# Nanobody substitutions against a nuclear transport factor 2 family protein

A helix-borne histidine, able both to hydrogen-bond and to pack against hydrophobic side chains, distinguished this site on a nuclear transport factor 2 family protein from Alphaproteobacteria. The binder was a 121-residue nanobody, compared here with a series of its variants. All structures and binding effects were computed, not measured.

Target sequence: MTPTQKAALDQFYAGATAQDASMIRPLLTDDFTFKAPMMNFDEPDAYVAHLVGFCGYVKDSRHIAQGNHVVHVFTLVATMPDGEKELEMCDIFTFVGDKIARQELYTDSKQFPDEQAA

Starting binder: QVQLQESGGGLVQPGSSLRLSCAASGFDFSKSLMAWVRQAPGKGPEWVSSIFRGDSETWYATSVKGRFSISRDNPSKTLYLQMNSLRPEDSAVYYCARGGLLDLLLGLPYRGQGTQVTVSS

Backbone model:
């Protein structure tokens, strides 16, 4: 992981933790995309607005990097009104220069509506 | 206790319009980012649109941009989705939700029961 890539990811997660869109949006390309099993964003401003609604933290981080790709494996600890929830996550960041062009999130998410008929 | 109730779905032909409503209670609606998310049978959930404080802070998935319009009425704690030029691929159950990224990743623990939209010729 290059120093520039490390600085960008450090600021990305610091911005998410601080709920500060102005720390995150400059790190993303204008054509940035986010992909996850449950949702996709193809507009960076929409993604950032939703990201800064996050309440919680990241632990047990591990990074693997090759060229313009950085894999971040971690545990997301989420603070919900009904308690703390942990998710094992893998983010794949694709860089173009010093900016993030793509983030692909992999997790074993519980699918609604498998809690089913309400 | 957070409660959300969607309404306004139905069976319509391609090119039709529908307006979805969502009544909210149990949280500070006026300060919350709200979202519409849809799920078709056998598919994962798809984020459709979000709104923060008003019309200047709205966002849309590329698949619905220019056809759908999200709005809110804070005094009545109601979220709306105006859906125009409906296509068969818009067919899904539509959920109103608190729409932070974490809520979305956890499968929308604060969501309504959904309202079915079916677009078929």
């Amino acid at each position: 992981m290059t120093p520039t890539q490390k600085a960008a990811l450090d600021q990305f997660y610091a911005g998410a933790t601080a709920q500060d869109a102005s720390m995150i949006r400059p790190l993303l390309t204008d054509d940035f995309t986010f992909k996850a099993p449950m949702m996709n964003f193809d507009e960076p401003d929409a993604y950032v607005a939703h990201l800064v609604g996050f309440c919680g933290y990241v632990k047990d981080s591990r990074h693997i990097a090759q060229g313009n790709h950085v894999v971040h494996v971690f545990t997301l600890v989420a603070t919900m009104p009904d308690g703390e929830k942990e998710l094992e996550m893998c983010d794949i960041f694709t860089f173009v220069g010093d900016k993030i062009a793509r983030q692909e999130l992999y997790t074993d998410s519980k699918q609604f509506p498998d809690e089913q008929a309400a | 206790q957070v409660q959300l109730q969607e309404s306004g779905g139905g069976l319509v032909q391609p090119g039709s319009s529908l307006r979805l409503s969502c009544a909210a209670s149990g949280f500070d609606f006026s300060k919350s980012l709200m979202a519409w998310v849809r799920q078709a049978p056998g598919k994962g959930p798809e984020w459709v649109s979000s709104i923060f404080r008003g019309d200047s802070e709205t966002w849309y998935a590329t698949s619905v941009k220019g056809r759908f319009s999200i709005s809110r009425d804070n005094p009545s704690k109601t979220l709306y989705l105006q859906m125009n030029s409906l296509r068969p691929e818009d067919s899904a159950v539509y959920y109103c939700a608190r729409g932070g990224l974490l809520d979305l990743l956890l499968g929308l623990p604060y969501r309504g029961q959904g309202t079915q939209v079916t677009v078929s010729s």

Numbering is sequential along each chain, not an antibody scheme. Initially, binder S50 hydrogen-bonded to target H50, with binder L33, W47 and L101 packed around that histidine. The reference was always the best design so far, and substitutions were carried forward only where stated.

## S50→Y, L105→W

If tested, this design should fall far behind the reference. CDR2 S50 had bonded to target H50, and CDR3 L105 had touched the target's own L105. No reliable pose emerged; either aromatic ring may have crowded the interface.

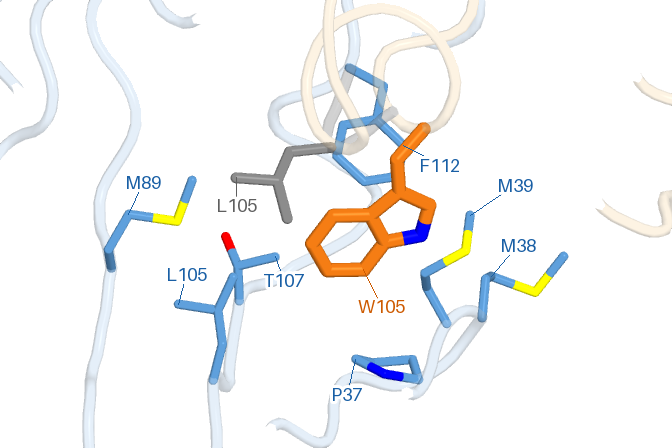
L105→W near target M38, M39 and L105, with the old side chain gray, the new orange and target residues blue. The close-ups each come from a single predicted structure, whose polar contacts are dashed; a bond that most other predictions lack is treated as absent in the text.

## W59→F, L105→M

This pair was probably neutral for predicted binding. In a shifted pose, CDR2 F59 retained target A46 and A49 and added D45, while binder M105 still met target L105. Both substitutions preserved hydrophobic character, which may explain the tolerance.

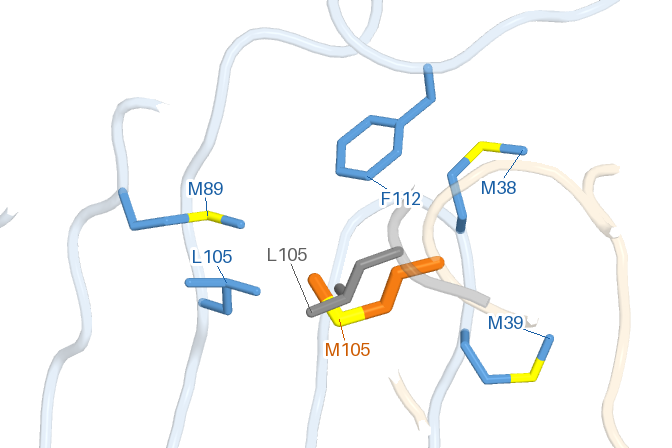
L105→M near target M39, M89 and L105.

## G99→Y, Y110→F

Per the model, these CDR3 substitutions moved binding downward. Binder G99 had grazed target H50, and Y110 had rested on target M80 and P81. Without a dependable pose, the contacts could not explain the decline.

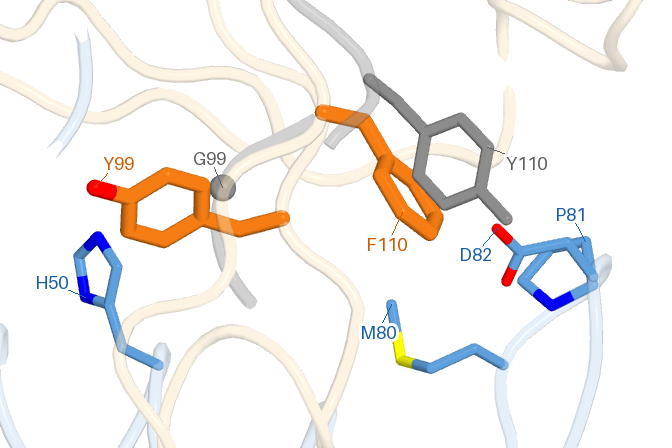
Y110→F and G99→Y laid onto the earlier pose, near target H50, M80 and P81.

## S50→H, Y110→W

Together, these yielded a much looser predicted binder, with no trustworthy pose. The original side chains had met target H50 and the M80–P81 stretch, respectively. Enlarging binder S50 was again a suspect, though not tested alone.

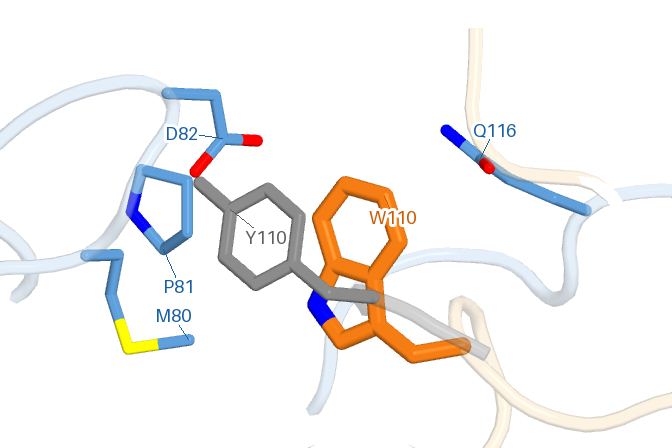
Y110→W near target M80, P81 and D82.

## G107→R

I'd call this substitution neutral for predicted binding. The CDR3 glycine had only brushed target M38 and F112, whereas arginine lay against both. The added packing brought no evident benefit.

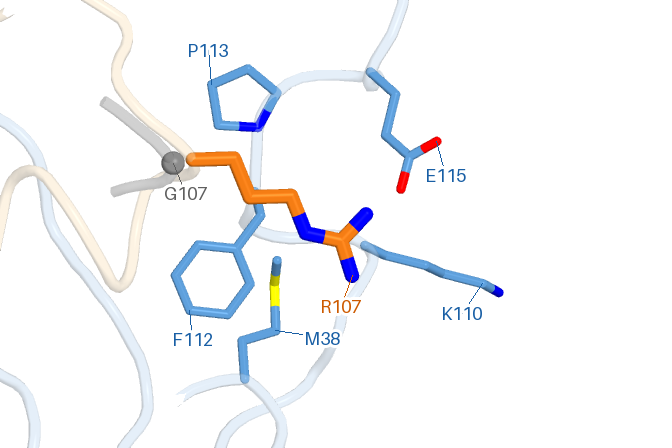
G107→R near target M38 and F112.

## P109→A

In a test, P109→A should beat the reference, so it was carried forward. The CDR3 proline had skimmed target M80; alanine held no persistent contact. Binder W47 gained target E43, while binder L104 and Y110 lost packing with target M39 and M80, respectively. Removing proline's backbone constraint perhaps let the loop settle differently.

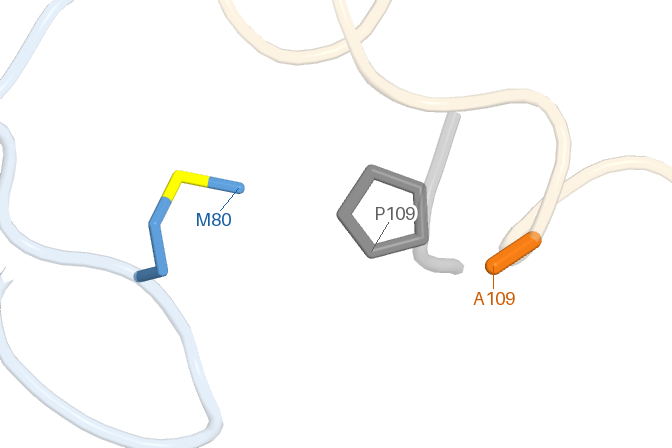
P109→A near target M80.

## L104→G

This design was probably a far worse binder, by prediction. CDR3 L104 had leaned on target H50; glycine only grazed target M39. The pose moved, and framework T62 lost its hydrogen bonds to target D42. Removing the side chain plausibly left the loop less supported.

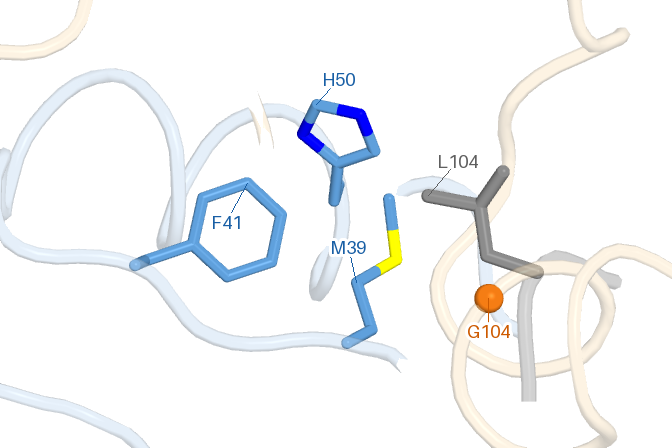
L104→G near target M39, F41 and H50.

## A35→N, L101→I, L108→T

Modelled binding moved downward with this trio. CDR1 N35 gained a hydrogen bond to target H50, but binder L104 lost its packing there, and CDR3 I101 lacked leucine's contact with target Y47. Binder position 108 remained unengaged. The new bond apparently did not offset the losses.

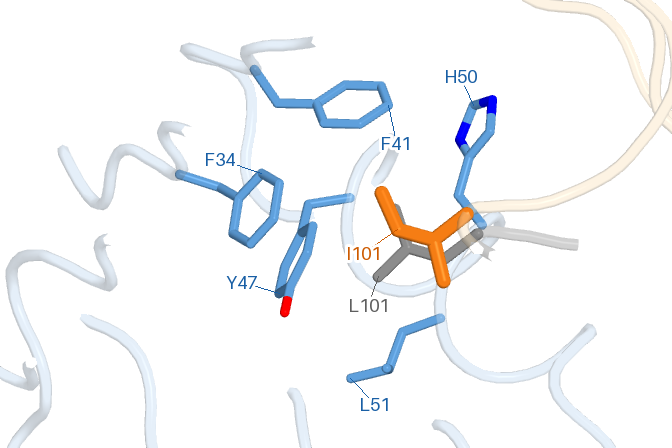
L101→I near target F34, Y47, H50 and L51.

## G99→A, L101→I, L105→R

Applied to the reference, these yielded much looser predicted binding. Binder A99 made only glancing contact, and I101 lost the backbone hydrogen bond to target H50 as the pose shifted. Binder R105 lay against target M38, S109 and F112, a largely nonpolar setting that may have suited its charge poorly.

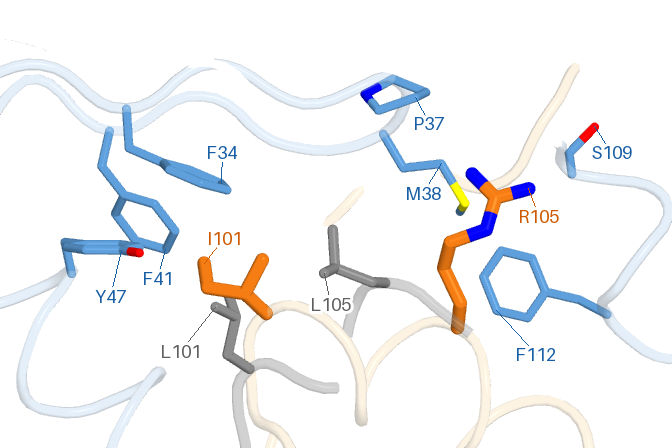
L101→I and L105→R near target F34, M38, Y47 and F112.

## W59→H, L101→Y, L108→Q

I'd call this set a loser for predicted binding. In an altered pose, binder H59 lost target D45, and binder Y101 reached target F54 but surrendered F34 and the H50 backbone bond. Binder Q108 found no steady partner. Tyrosine possibly fitted leucine's pocket poorly.

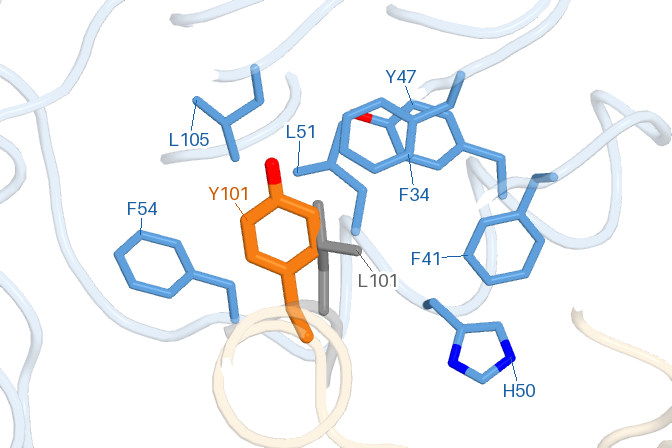
L101→Y near target Y47, L51 and F54.

## W59→K, L106→S, L108→Y

If made, this design should trail the reference by a wide margin. Binder W59 had covered target D45, A46 and A49, whereas binder L106 and L108 had made little contact. No credible pose remained, so the lost aromatic cover was only a possible cause.

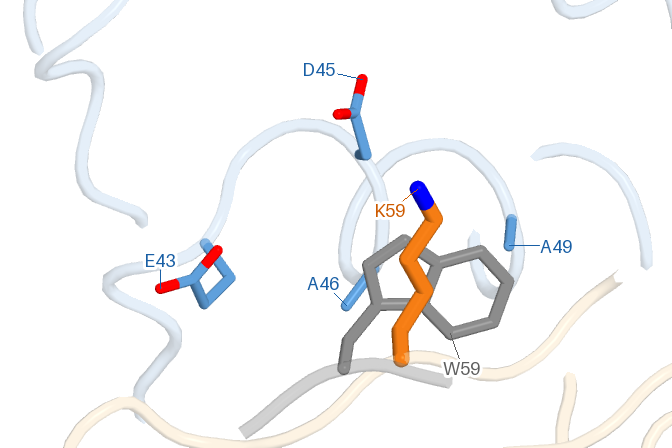
W59→K near target D45, A46 and A49.

## F52→L, L101→Q, L108→E

The prediction marked this design as probably a better binder, and it became the reference. Binder Q101 traded target F34, Y47, H50 and L51 for F54. CDR2 position 52 stayed unengaged, and binder E108 brushed target M38, S109, Q116 and A117. In the shifted pose, binder L104 met target F41, Y47, H50 and L51, apparently taking over part of the vacated pocket. No single substitution could be credited.

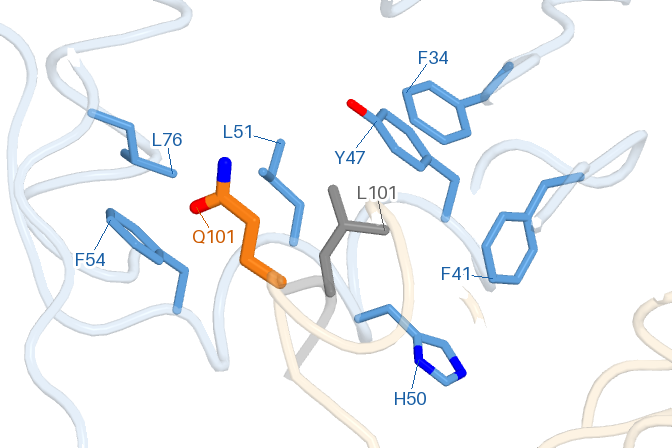
L101→Q near target F34, Y47, H50 and F54.

## S50→Q, W59→I, L104→S

Per the model, binding dropped steeply. Binder Q50 still bonded to target H50, but binder I59 retained only target A46, and binder S104 gave up leucine's pocket. As the pose moved, binder T62 switched its hydrogen bonds from target D42 to E43. Lost packing likely contributed.

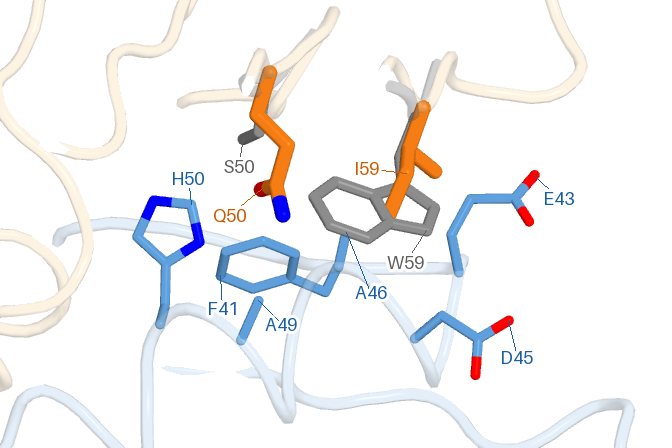
W59→I and S50→Q near target A46, A49 and H50.

## Q101→L, L104→M

This pair yielded a looser binder in the prediction. The pose shifted, and binder L101 regained its pocket and backbone bond to target H50. Binder M104 added target M39 but lost Y47 and L51. Restoring the earlier contacts was evidently not enough.

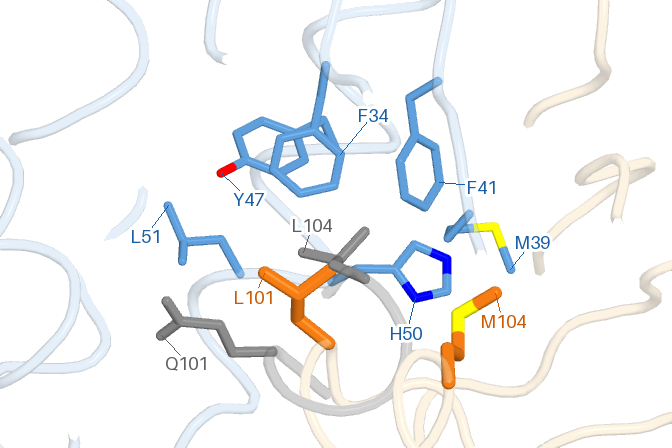
L104→M and Q101→L near target M39, Y47 and H50, with the old binder laid onto the new pose.

## S50→L, W59→Q, L102→Q

I'd call this combination a heavy loser for computed binding. No pose was convincing. Leucine could not supply serine's hydrogen bond to target H50, and the glutamines replaced hydrophobic side chains: binder W59 over the target helix, and CDR3 L102 against target M80 and F112. Any of these could have mattered.

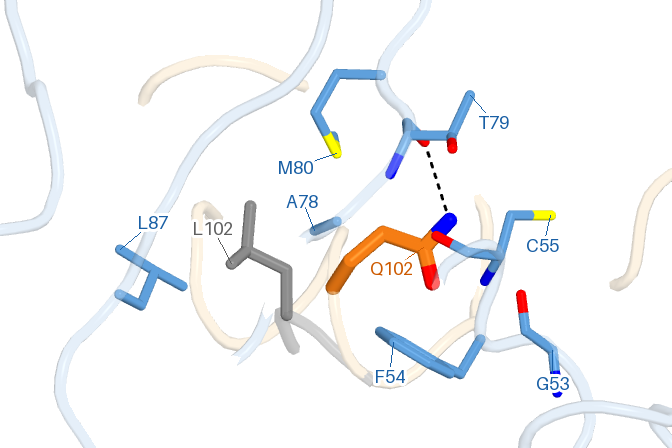
L102→Q near target F54, A78 and M80.

## Q101→L, L104→M, A109→D

If tested, this design should come out behind the reference. With the pose displaced, binder L101 re-entered its pocket and M104 again lost target Y47 and L51. Binder D109 sat near target D114, suggesting repulsion, although the other two substitutions had fared worse even without it.

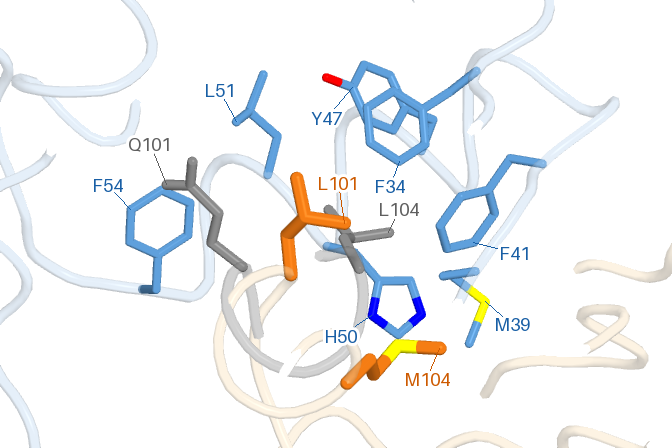
Q101→L and L104→M near target F34, M39, F41 and H50.

## L102→M, L104→D

This pair probably improved binding, as modelled, and was carried forward. Binder M102 kept target M80 and exchanged F112 for A78. Binder D104 packed against target M39 and H50 and hydrogen-bonded to the histidine, perhaps compensating for leucine's lost packing. Framework W47 also gained target M39 and N40, including a backbone hydrogen bond to the latter. Neither substitution was isolated.

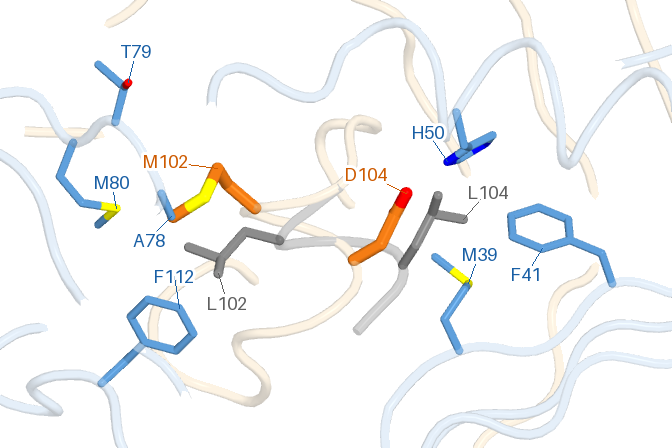
L102→M and L104→D near target M39, H50, A78 and M80.

## G100→Y, D104→T

Computed binding moved sharply downward. CDR3 G100 had lightly touched target H50 and G53, and binder D104 had bonded to that histidine. No reliable pose emerged; crowding by tyrosine and loss of the carboxylate were both plausible causes.

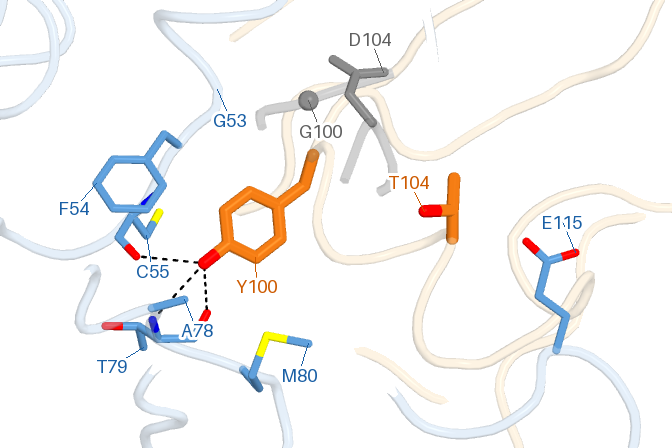
G100→Y and D104→T near target G53, F54 and M80.

## The resulting design

The best design overall came from the L102→M, L104→D step and also carried F52→L, L101→Q, L108→E and P109→A. Its predicted binding was far better than the start's, with a confidently modelled interface.

Final binder: QVQLQESGGGLVQPGSSLRLSCAASGFDFSKSLMAWVRQAPGKGPEWVSSILRGDSETWYATSVKGRFSISRDNPSKTLYLQMNSLRPEDSAVYYCARGGQMDDLLGEAYRGQGTQVTVSS

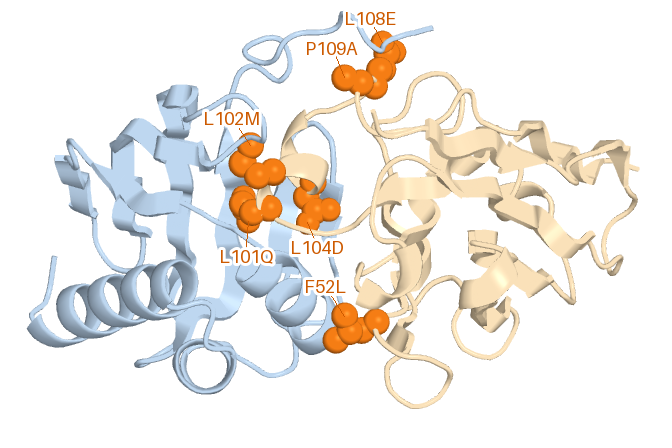
The final complex, with the target pale blue, the binder pale orange and side chains differing from the start as orange spheres.

## What this target wants

The predictions favored surrounding target H50 with compact hydrogen-bonding partners, binder S50 and D104, alongside hydrophobic L33. They favored an aromatic residue at binder position 59 over target D45, A46 and A49, with tryptophan and phenylalanine both tolerated. The framework also carried the interface: W47 spread across target M39–F41, and T62 bonded to target D42.

In CDR3, the favored arrangement set Q101 against target F54, M102 against target A78 and M80, L105 against target M89, and L106 against target F112. Alanine was preferred to proline at binder position 109.

The predictions argued directly against glycine at binder position 104. They also disfavored designs with larger residues at binder positions 50, 99 or 100, a nonaromatic residue at 59, or polar replacements at 102, 105 or 106, although those warnings came only from combined substitutions.